The target is a GntR-family transcriptional regulator from Alphaproteobacteria, possibly just one domain of it: MIVTVDTRLRLALMSPLQAEIARKIAGFIQDGRWAVGDRISDAALSKELGTSRTPVRQVLQLLCEQGLVAQSPKAGFHLNRTIGESADLDTLIPPSDTEALFTSMMMARANGAIGDEASEAELADQFSVTRGAVRRALMRFSSEGLAERRPGHGWRFAECLDNKQAVEESYAYRILIECGAVCEKSFRPNTAELSALRAQQEKLSQSSLADISRADWFEANANFHATVVSWSQNRYLLQSIRRQNSLRRMTEYAEFTQLSEKRIHRAARDHLAVLDAIEAGDCKLAAAILYRHLSRTALPAEVPGEFD

The starting design is a 66-residue minibinder: MKLSYLEIFRILMRVARSYRRRIAEAGDSDPEFRAELERLYREFQKRARAQMKEAARRPGTVPLRL

Modelled complex:
């Protein structure tokens, strides 16, 4: 789904009450409460949510501008399309202060603007927020293994690819290891895992960007490469790729908001082509496809869509 | 694993079709990748011919090697 600049500004200016109502309605849509074409009653929603009809109607009108809801003169509001897990919520409804700060800190770390260690006071000053907000964001970093608390008010961030050369070196390393892994003498795919990867990648190849969260995208991509390498039966190759996945997490999370649907679909199709070659027992073909895939993924697009 | 002549032929045809599809998809837009696929396809064709000769020579089943 493509959201216009005017629509993003209007959604960002929602009152706190409107944002709360929007989150609840989007959740109902995600949970499958309505099928496409079902009527959405602002009166019923206002009663259920314990609010007046006016803010509910205003939210439904904003969702019409998004294309999620449609309005007709006789039928009123009805569901126009569904939304995926959390992706539309992130783009449709303003994130909490903690989520916005988490994302900004993630981008800053991935660009080298935050060093290996920082205090809560330094980060609060850098992002012009309270120390409490920084602490809450850092607790989330910690729960995801991206930072750890140091004595006092200091924090140490997980090692990450914080510059362009590091990213390039990581991709060069992955090419050596991943392409080598599929041609290892001991390479033996697990049939159940291959079927699961195929289903996951087929779903991604057909998903709209609105249905894909940054966490879901990263985990699916990282899991694909780690699982394929695990079939080498070499624990050291697997350990090394898991390490590279850990180093890339910050960078890929930061870049997700600029990731195109076309690029996600191409990656999924490349992954499916690798699985086809593996299933056929042709390791050289699998390695060639994977080499090209990783080489293209490492290249930045010089113009929009040029190398998608 | 050991396979009959017909089973081996079916697998080799499926792999050949995969090469041809990937070469066509690369087209003129990725000449280096296309050239690499064409080289690998020629190597595959050599192995496939050897595999079919072995399957034809022995009654029963033989191992598949790609």
């Amino acid at each position: 789904m493509i959201v216009t600049v005017d629509t993003r500004l209007r959604l960002a200016l929602m009152s706190p009450l409107q944002a709360e109502i929007a989150r609840k309605i989007a959740g109902f849509i995600q949970d499958g409460r309505w099928a496409v074409g079902d009527r959405i009653s602002d009166a019923a929603l206002s009663k259920e949510l314990g609010t007046s009809r006016t803010p509910v109607r205003q939210v439904l009108q904003l969702l019409c501008e998004q294309g999620l809801v449609a309005q007709s003169p006789k039928a009123g509001f009805h569901l126009n399309r569904t939304i995926g897990e959390s992706a539309d919520l992130d783009t449709l409804i303003p994130p909490s202060d903690t989520e916005a700060l988490f994302t900004s800190m993630m981008m800053a770390r991935a660009n080298g603007a935050i060093g290996d260690e920082a205090s809560e006071a330094e980060l609060a000053d850098q992002f012009s927020v309270t120390r409490g907000a920084v602490r809450r964001a850092l607790m989330r970093f910690s729960s995801e293994g991206l930072a750890e608390r140091r004595p006092g008010h200091g924090w140490r961030f997980a090692e990450c690819l914080d510059n362009k050369q590091a990213v390039e070196e990581s991709y060069a390393y992955r090419i050596l290891i991943e392409c080598g892994a599929v041609c290892e003498k001991s390479f033996r795919p697990n049939t159940a895992e291959l079927s699961a990867l195929r289903a996951q990648q087929e779903k991604l190849s057909q998903s709209s960007l609105a249905d894909i969260s940054r966490a879901d995208w990263f985990e699916a991509n990282a899991n694909f490469h780690a699982t394929v390498v695990s079939w080498s039966q070499n624990r050291y190759l697997l350990q090394s790729i898991r390490r590279q996945n850990s180093l890339r997490r910050m960078t890929e999370y930061a870049e997700f908001t600029q990731l195109s649907e076309k690029r996600i679909h191409r990656a999924a199709r490349d992954h499916l082509a690798v699985l086809d070659a593996i299933e056929a027992g042709d390791c050289k073909l699998a390695a060639a496809i994977l080499y090209r895939h990783l080489s293209r993924t490492a290249l930045p697009a010089e113009v929009p869509g040029e190398f998608d | 694993m050991k396979l009959s002549y017909l089973e081996i032929f079916r697998i080799l045809m499926r792999v050949a079709r995969s090469y041809r599809r990937r070469i066509a998809e690369a087209g003129d837009s990725d000449p280096e990748f296309r050239a690499e696929l064409e080289r690998l396809y020629r190597e595959f064709q050599k192995r496939a011919r050897a595999q079919m000769k072995e399957a034809a020579r022995r009654p029963g089943t033989v191992p598949l090697r790609l």

All structures and outcomes here are computed, not measured.

On the binder's first helix, V15 rests on target A280, while Y19 hydrogen-bonds to target D282 and lies against L285. Binder D30, in a loop, pairs with target R292. From the second helix, F33 covers target A288 and R292, and L40, E43 and R47 sit near target K284. Each mutant is compared with the template, the best design so far.

How would binding shift with F to W at position 33 and L to G at position 40?

Prediction: It would weaken greatly. No reliable pose emerges. A bulkier ring may not fit against target A288 and R292, while glycine gives up the contact with K284 and tends to destabilize helices. Either could be responsible.

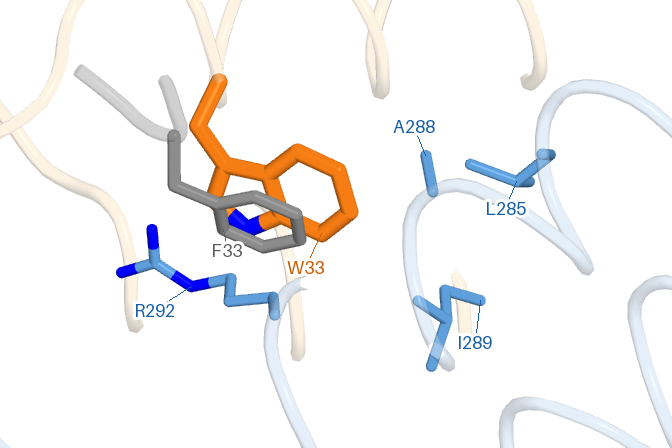
F to W at position 33 near target L285, A288, I289 and R292, with the old side chain gray, the new orange and the target's residues blue. These views use one predicted model apiece and draw its polar contacts as dashes; the text goes by what most predictions agree on, which may be fewer bonds.

What impact does M to Q at position 13 have?

Prediction: Binding strength increases, and this mutant becomes the template. Neither side chain at this first-helix position keeps contact with the target, and binder E43 loses its salt bridge to target K284, so the contacts leave the gain unexplained.

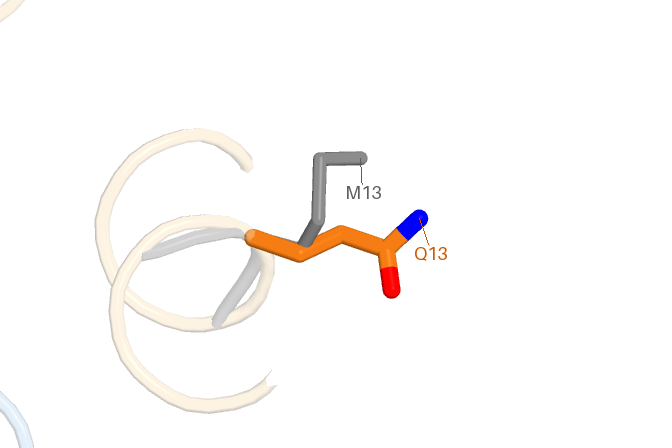
M to Q at position 13, with the old binder overlaid on the new pose and no target residue nearby.

Tighter or looser after R to A at position 17 and D to Y at position 30?

Prediction: Neither, really, so the template stays. Position 17 makes no lasting contact either way. Y30 lies against target R292 in place of the aspartate's salt bridge, perhaps an even trade.

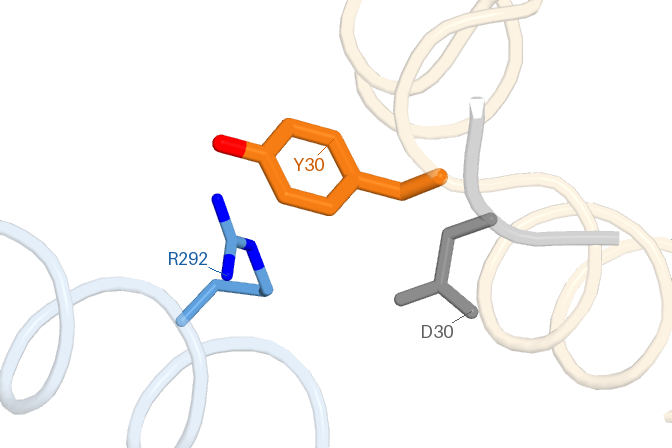
D to Y at position 30, beside target R292.

Does I to A at position 8, with R to L at position 22, count as a gain-of-binding mutant?

Prediction: Yes, and both mutations carry forward. Position 8 stays off the target. On the first helix, R22 pairs with target D270 but sits near the like-charged R296, whereas L22 nestles against A288, I289 and R292. Leucine plausibly suits this largely nonpolar patch, though its effect is not isolated, and both binder ends also gain contacts.

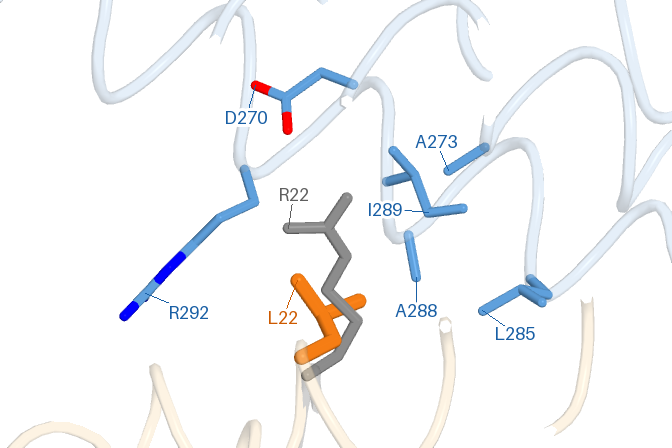
R to L at position 22, among target D270, A288, I289 and R292.

Do I to H at position 11 and F to I at position 33 cost us any binding?

Prediction: Yes, binding is lost, and both are dropped. Binder I11 rests on target E279 and A280; histidine leaves A280 and hydrogen-bonds to the backbone of D276. I33 loses the ring's contacts with target A288 and Y291. Reduced nonpolar contact at either site may matter.

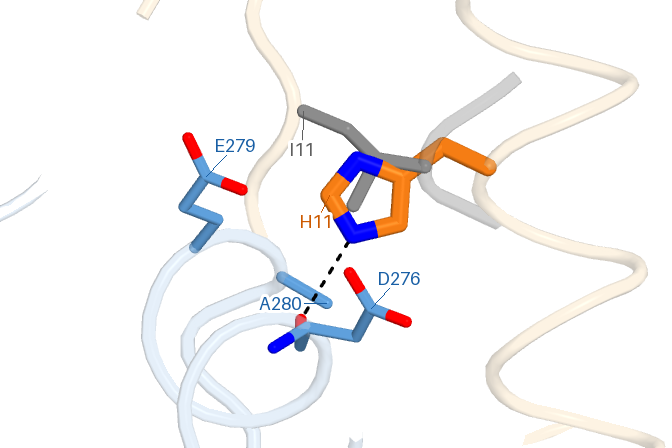
I to H at position 11, near target D276, E279 and A280.

What's the verdict on Y to F at position 19 and P to D at position 31?

Prediction: Unfavorable, with much weaker binding. Lacking a hydroxyl, F19 cannot hydrogen-bond to target D282, and it loses touch with L285 too. Position 31 stays off the target, making position 19 the likelier cause. The template stays.

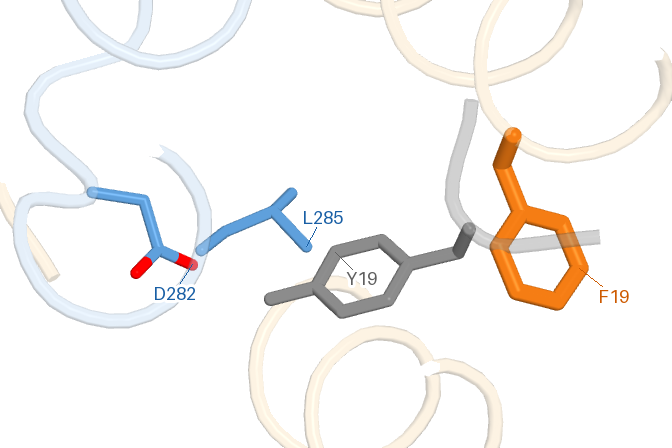
Y to F at position 19, near target D282 and L285.

How would binding shift with R to N at position 14 and L to Y at position 66?

Prediction: It would probably not shift, and neither is kept. N14 replaces a salt bridge to target D276 with a hydrogen bond, while removing a positive charge near R198. The binder's last residue moves from target A280 and D282 to F187, R188, P189 and G281. These exchanges may balance.

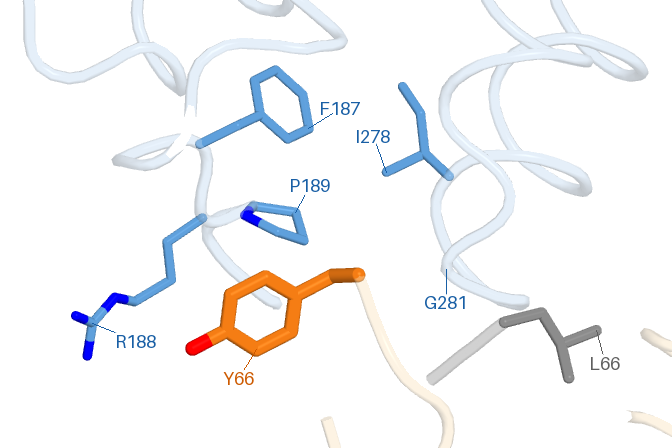
L to Y at position 66 near target F187, R188, P189 and G281, with the old binder overlaid on the new pose.

What impact does E to L at position 25 have?

Prediction: Binding strength is essentially unaffected, so E25 stays. This first-helix glutamate forms salt bridges with target R266 and R296, while leucine only grazes R292. Those bridges seem dispensable, perhaps because water competes for the charges.

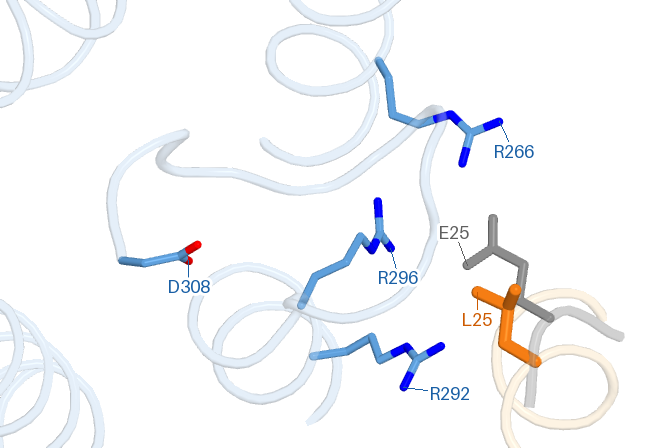
E to L at position 25, near target R266, R292 and R296.

Tighter or looser after Y to K at position 19?

Prediction: Looser, so tyrosine stays. Lysine could in principle pair with target D282, yet it makes no lasting contact, and binder L22 slips off target A288 and R292. This lone mutation suggests that the tyrosine helps seat the helix.

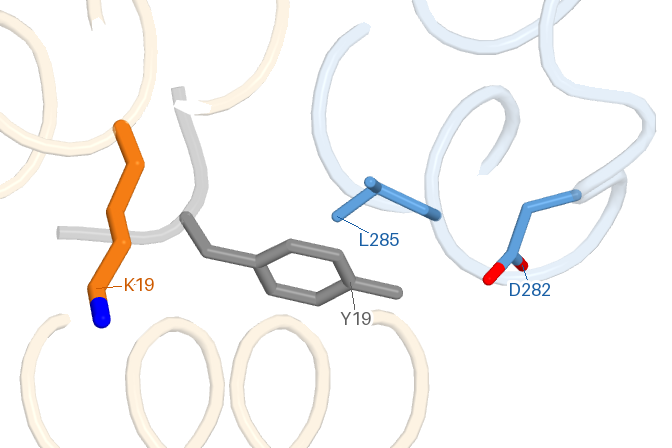
Y to K at position 19, near target D282 and L285.

Does Y to F at position 19, with F to L at position 44, count as a gain-of-binding mutant?

Prediction: No, it loses a great deal and is set aside. F19 again disengages, and the pose shifts. On the second helix, F44 skims target D282, whereas L44 reaches A280. Both F19 mutants fare badly, which points to the hydroxyl, although each carries another mutation.

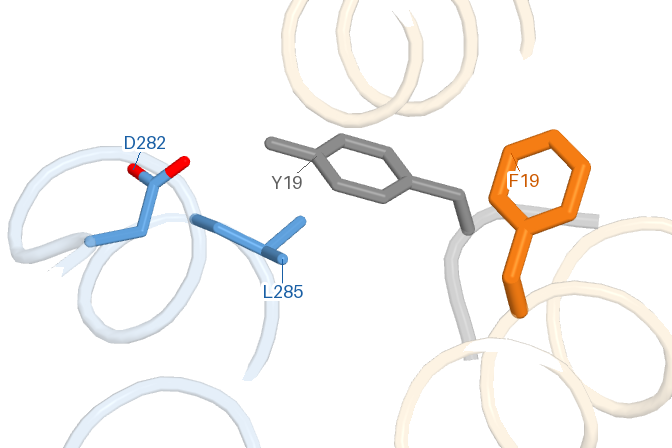
Y to F at position 19, with target D282 and L285.

Does L to Y at position 64 cost us any binding?

Prediction: Yes, binding is lost, so leucine stays. Both residues in this tail position rest on target A280, and tyrosine adds a hydrogen bond to its backbone. However, binder M1 loses target P189 and E279, and binder V15 loses D276, so the larger ring may unsettle its surroundings.

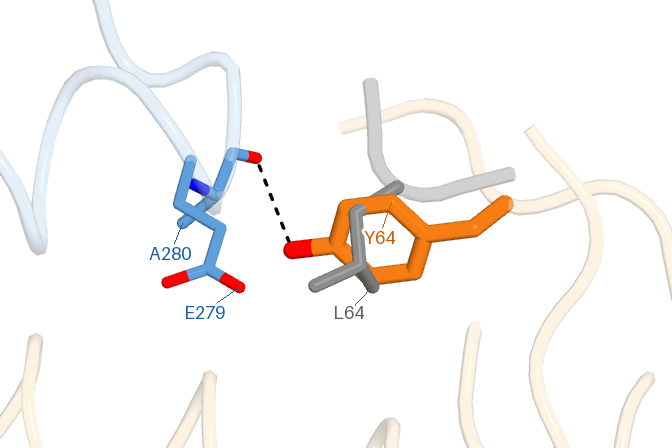
L to Y at position 64, beside target E279 and A280.

What's the verdict on L to H at position 3 and V to A at position 15?

Prediction: Favorable, with stronger binding, making this the template. Unlike leucine, H3 in the opening loop brushes target E279. V15 presses on target D276 and L285, while A15 just grazes D276 and A280. A smaller residue may let the helix settle, but the contacts offer no clear explanation.

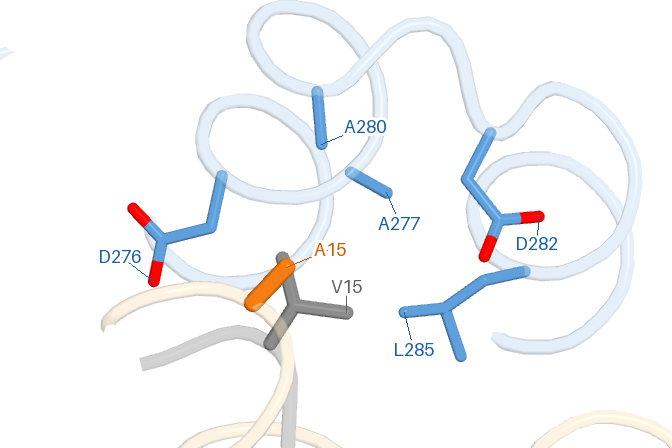
V to A at position 15, near target D276, A280 and L285.

How would binding shift with F to V at position 33 and L to Y at position 64?

Prediction: It would probably not shift, and the template stays. Both positions lose their contacts, but the binder repositions, bringing L22 onto target A288 and R292, which F33 vacates. That may compensate.

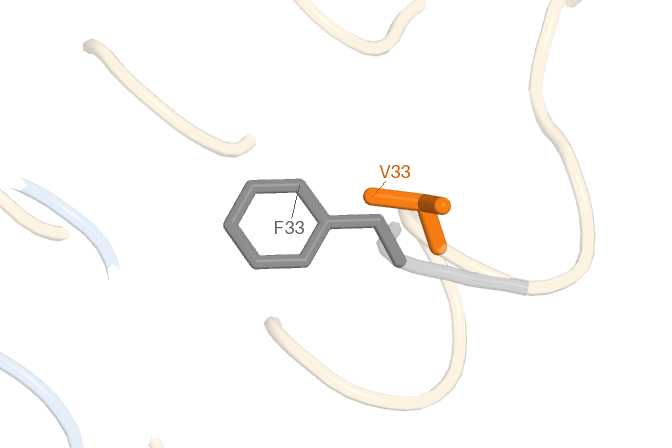
F to V at position 33, with the old binder overlaid on the new pose and no target residue nearby.

What impact do A to R at position 15 and L to F at position 66 have?

Prediction: Binding strength decreases, so neither is kept. R15 gains a salt bridge to target D282, but the pose shifts and binder I11 leaves target E279 and A280. Position 66 loses its backbone hydrogen bond to target G281. Arginine may be too bulky here, though either mutation could contribute.

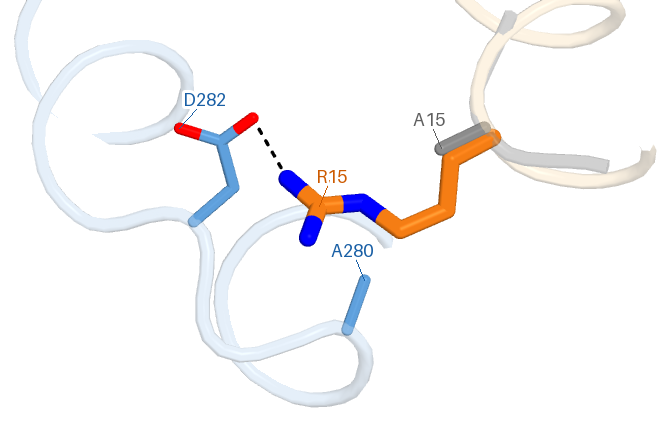
A to R at position 15 near target A280 and D282, with the old binder overlaid on the new pose.

Tighter or looser after F to L at position 33 and P to D at position 63?

Prediction: Tighter, and both are kept. Neither new residue holds a target contact. Binder L22 takes over target A288 and R292 from F33, and binder S18 meets target L285. The V33 mutant gains these same contacts without a predicted benefit, so they cannot fully explain this result.

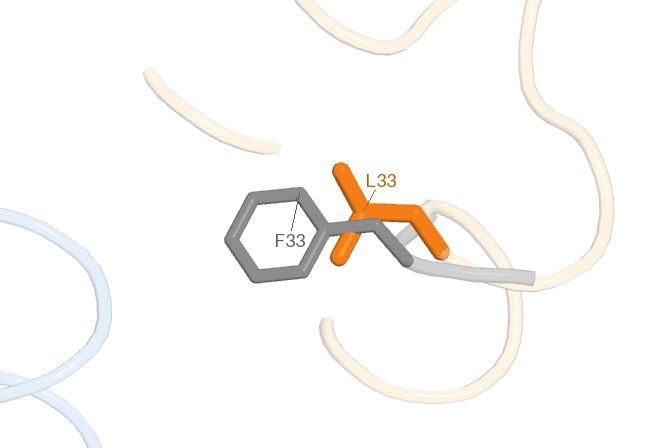
F to L at position 33, with the old binder overlaid on the new pose and no target residue nearby.

This mutant is the overall best, predicted to bind far better than the start: MKHSYLEAFRILQRAARSYRRLIAEAGDSDPELRAELERLYREFQKRARAQMKEAARRPGTVDLRL

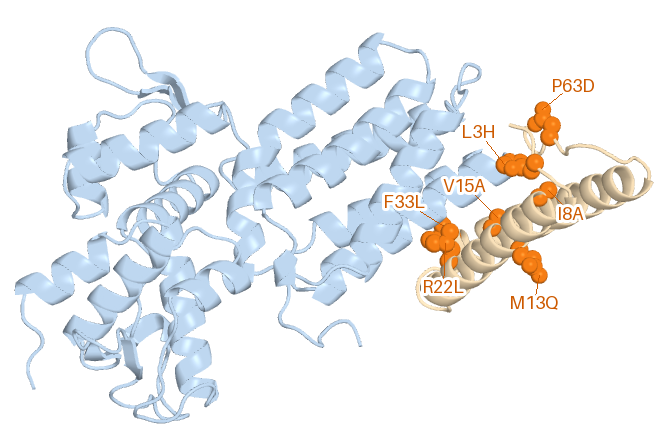
The final complex, with the target pale blue, the binder pale orange and side chains that differ from the start as orange spheres.

The predictions favor an interface carried mainly by the binder's first helix. Position 19 is the clearest case, calling for tyrosine, whose hydroxyl reaches target D282 while its ring meets L285. Less certainly, since these are tested in pairs, they favor isoleucine at 11 against target E279 and A280, a small residue at 15, and leucine at 22 against A288 and R292. Leucine at 40 and 64 adds contact with target K284 and A280, respectively, while position 33 need not touch the target.

Binder R14, R21, E25 and R47 pair with opposite charges on the target, but the salt bridges at 14 and 25 appear replaceable. The predictions argue against replacing Y19, against combining W33 with G40, and, more tentatively, against bulk at 15 or 64. Above all, they discourage gaining a hydrogen bond or salt bridge at the expense of the surrounding fit.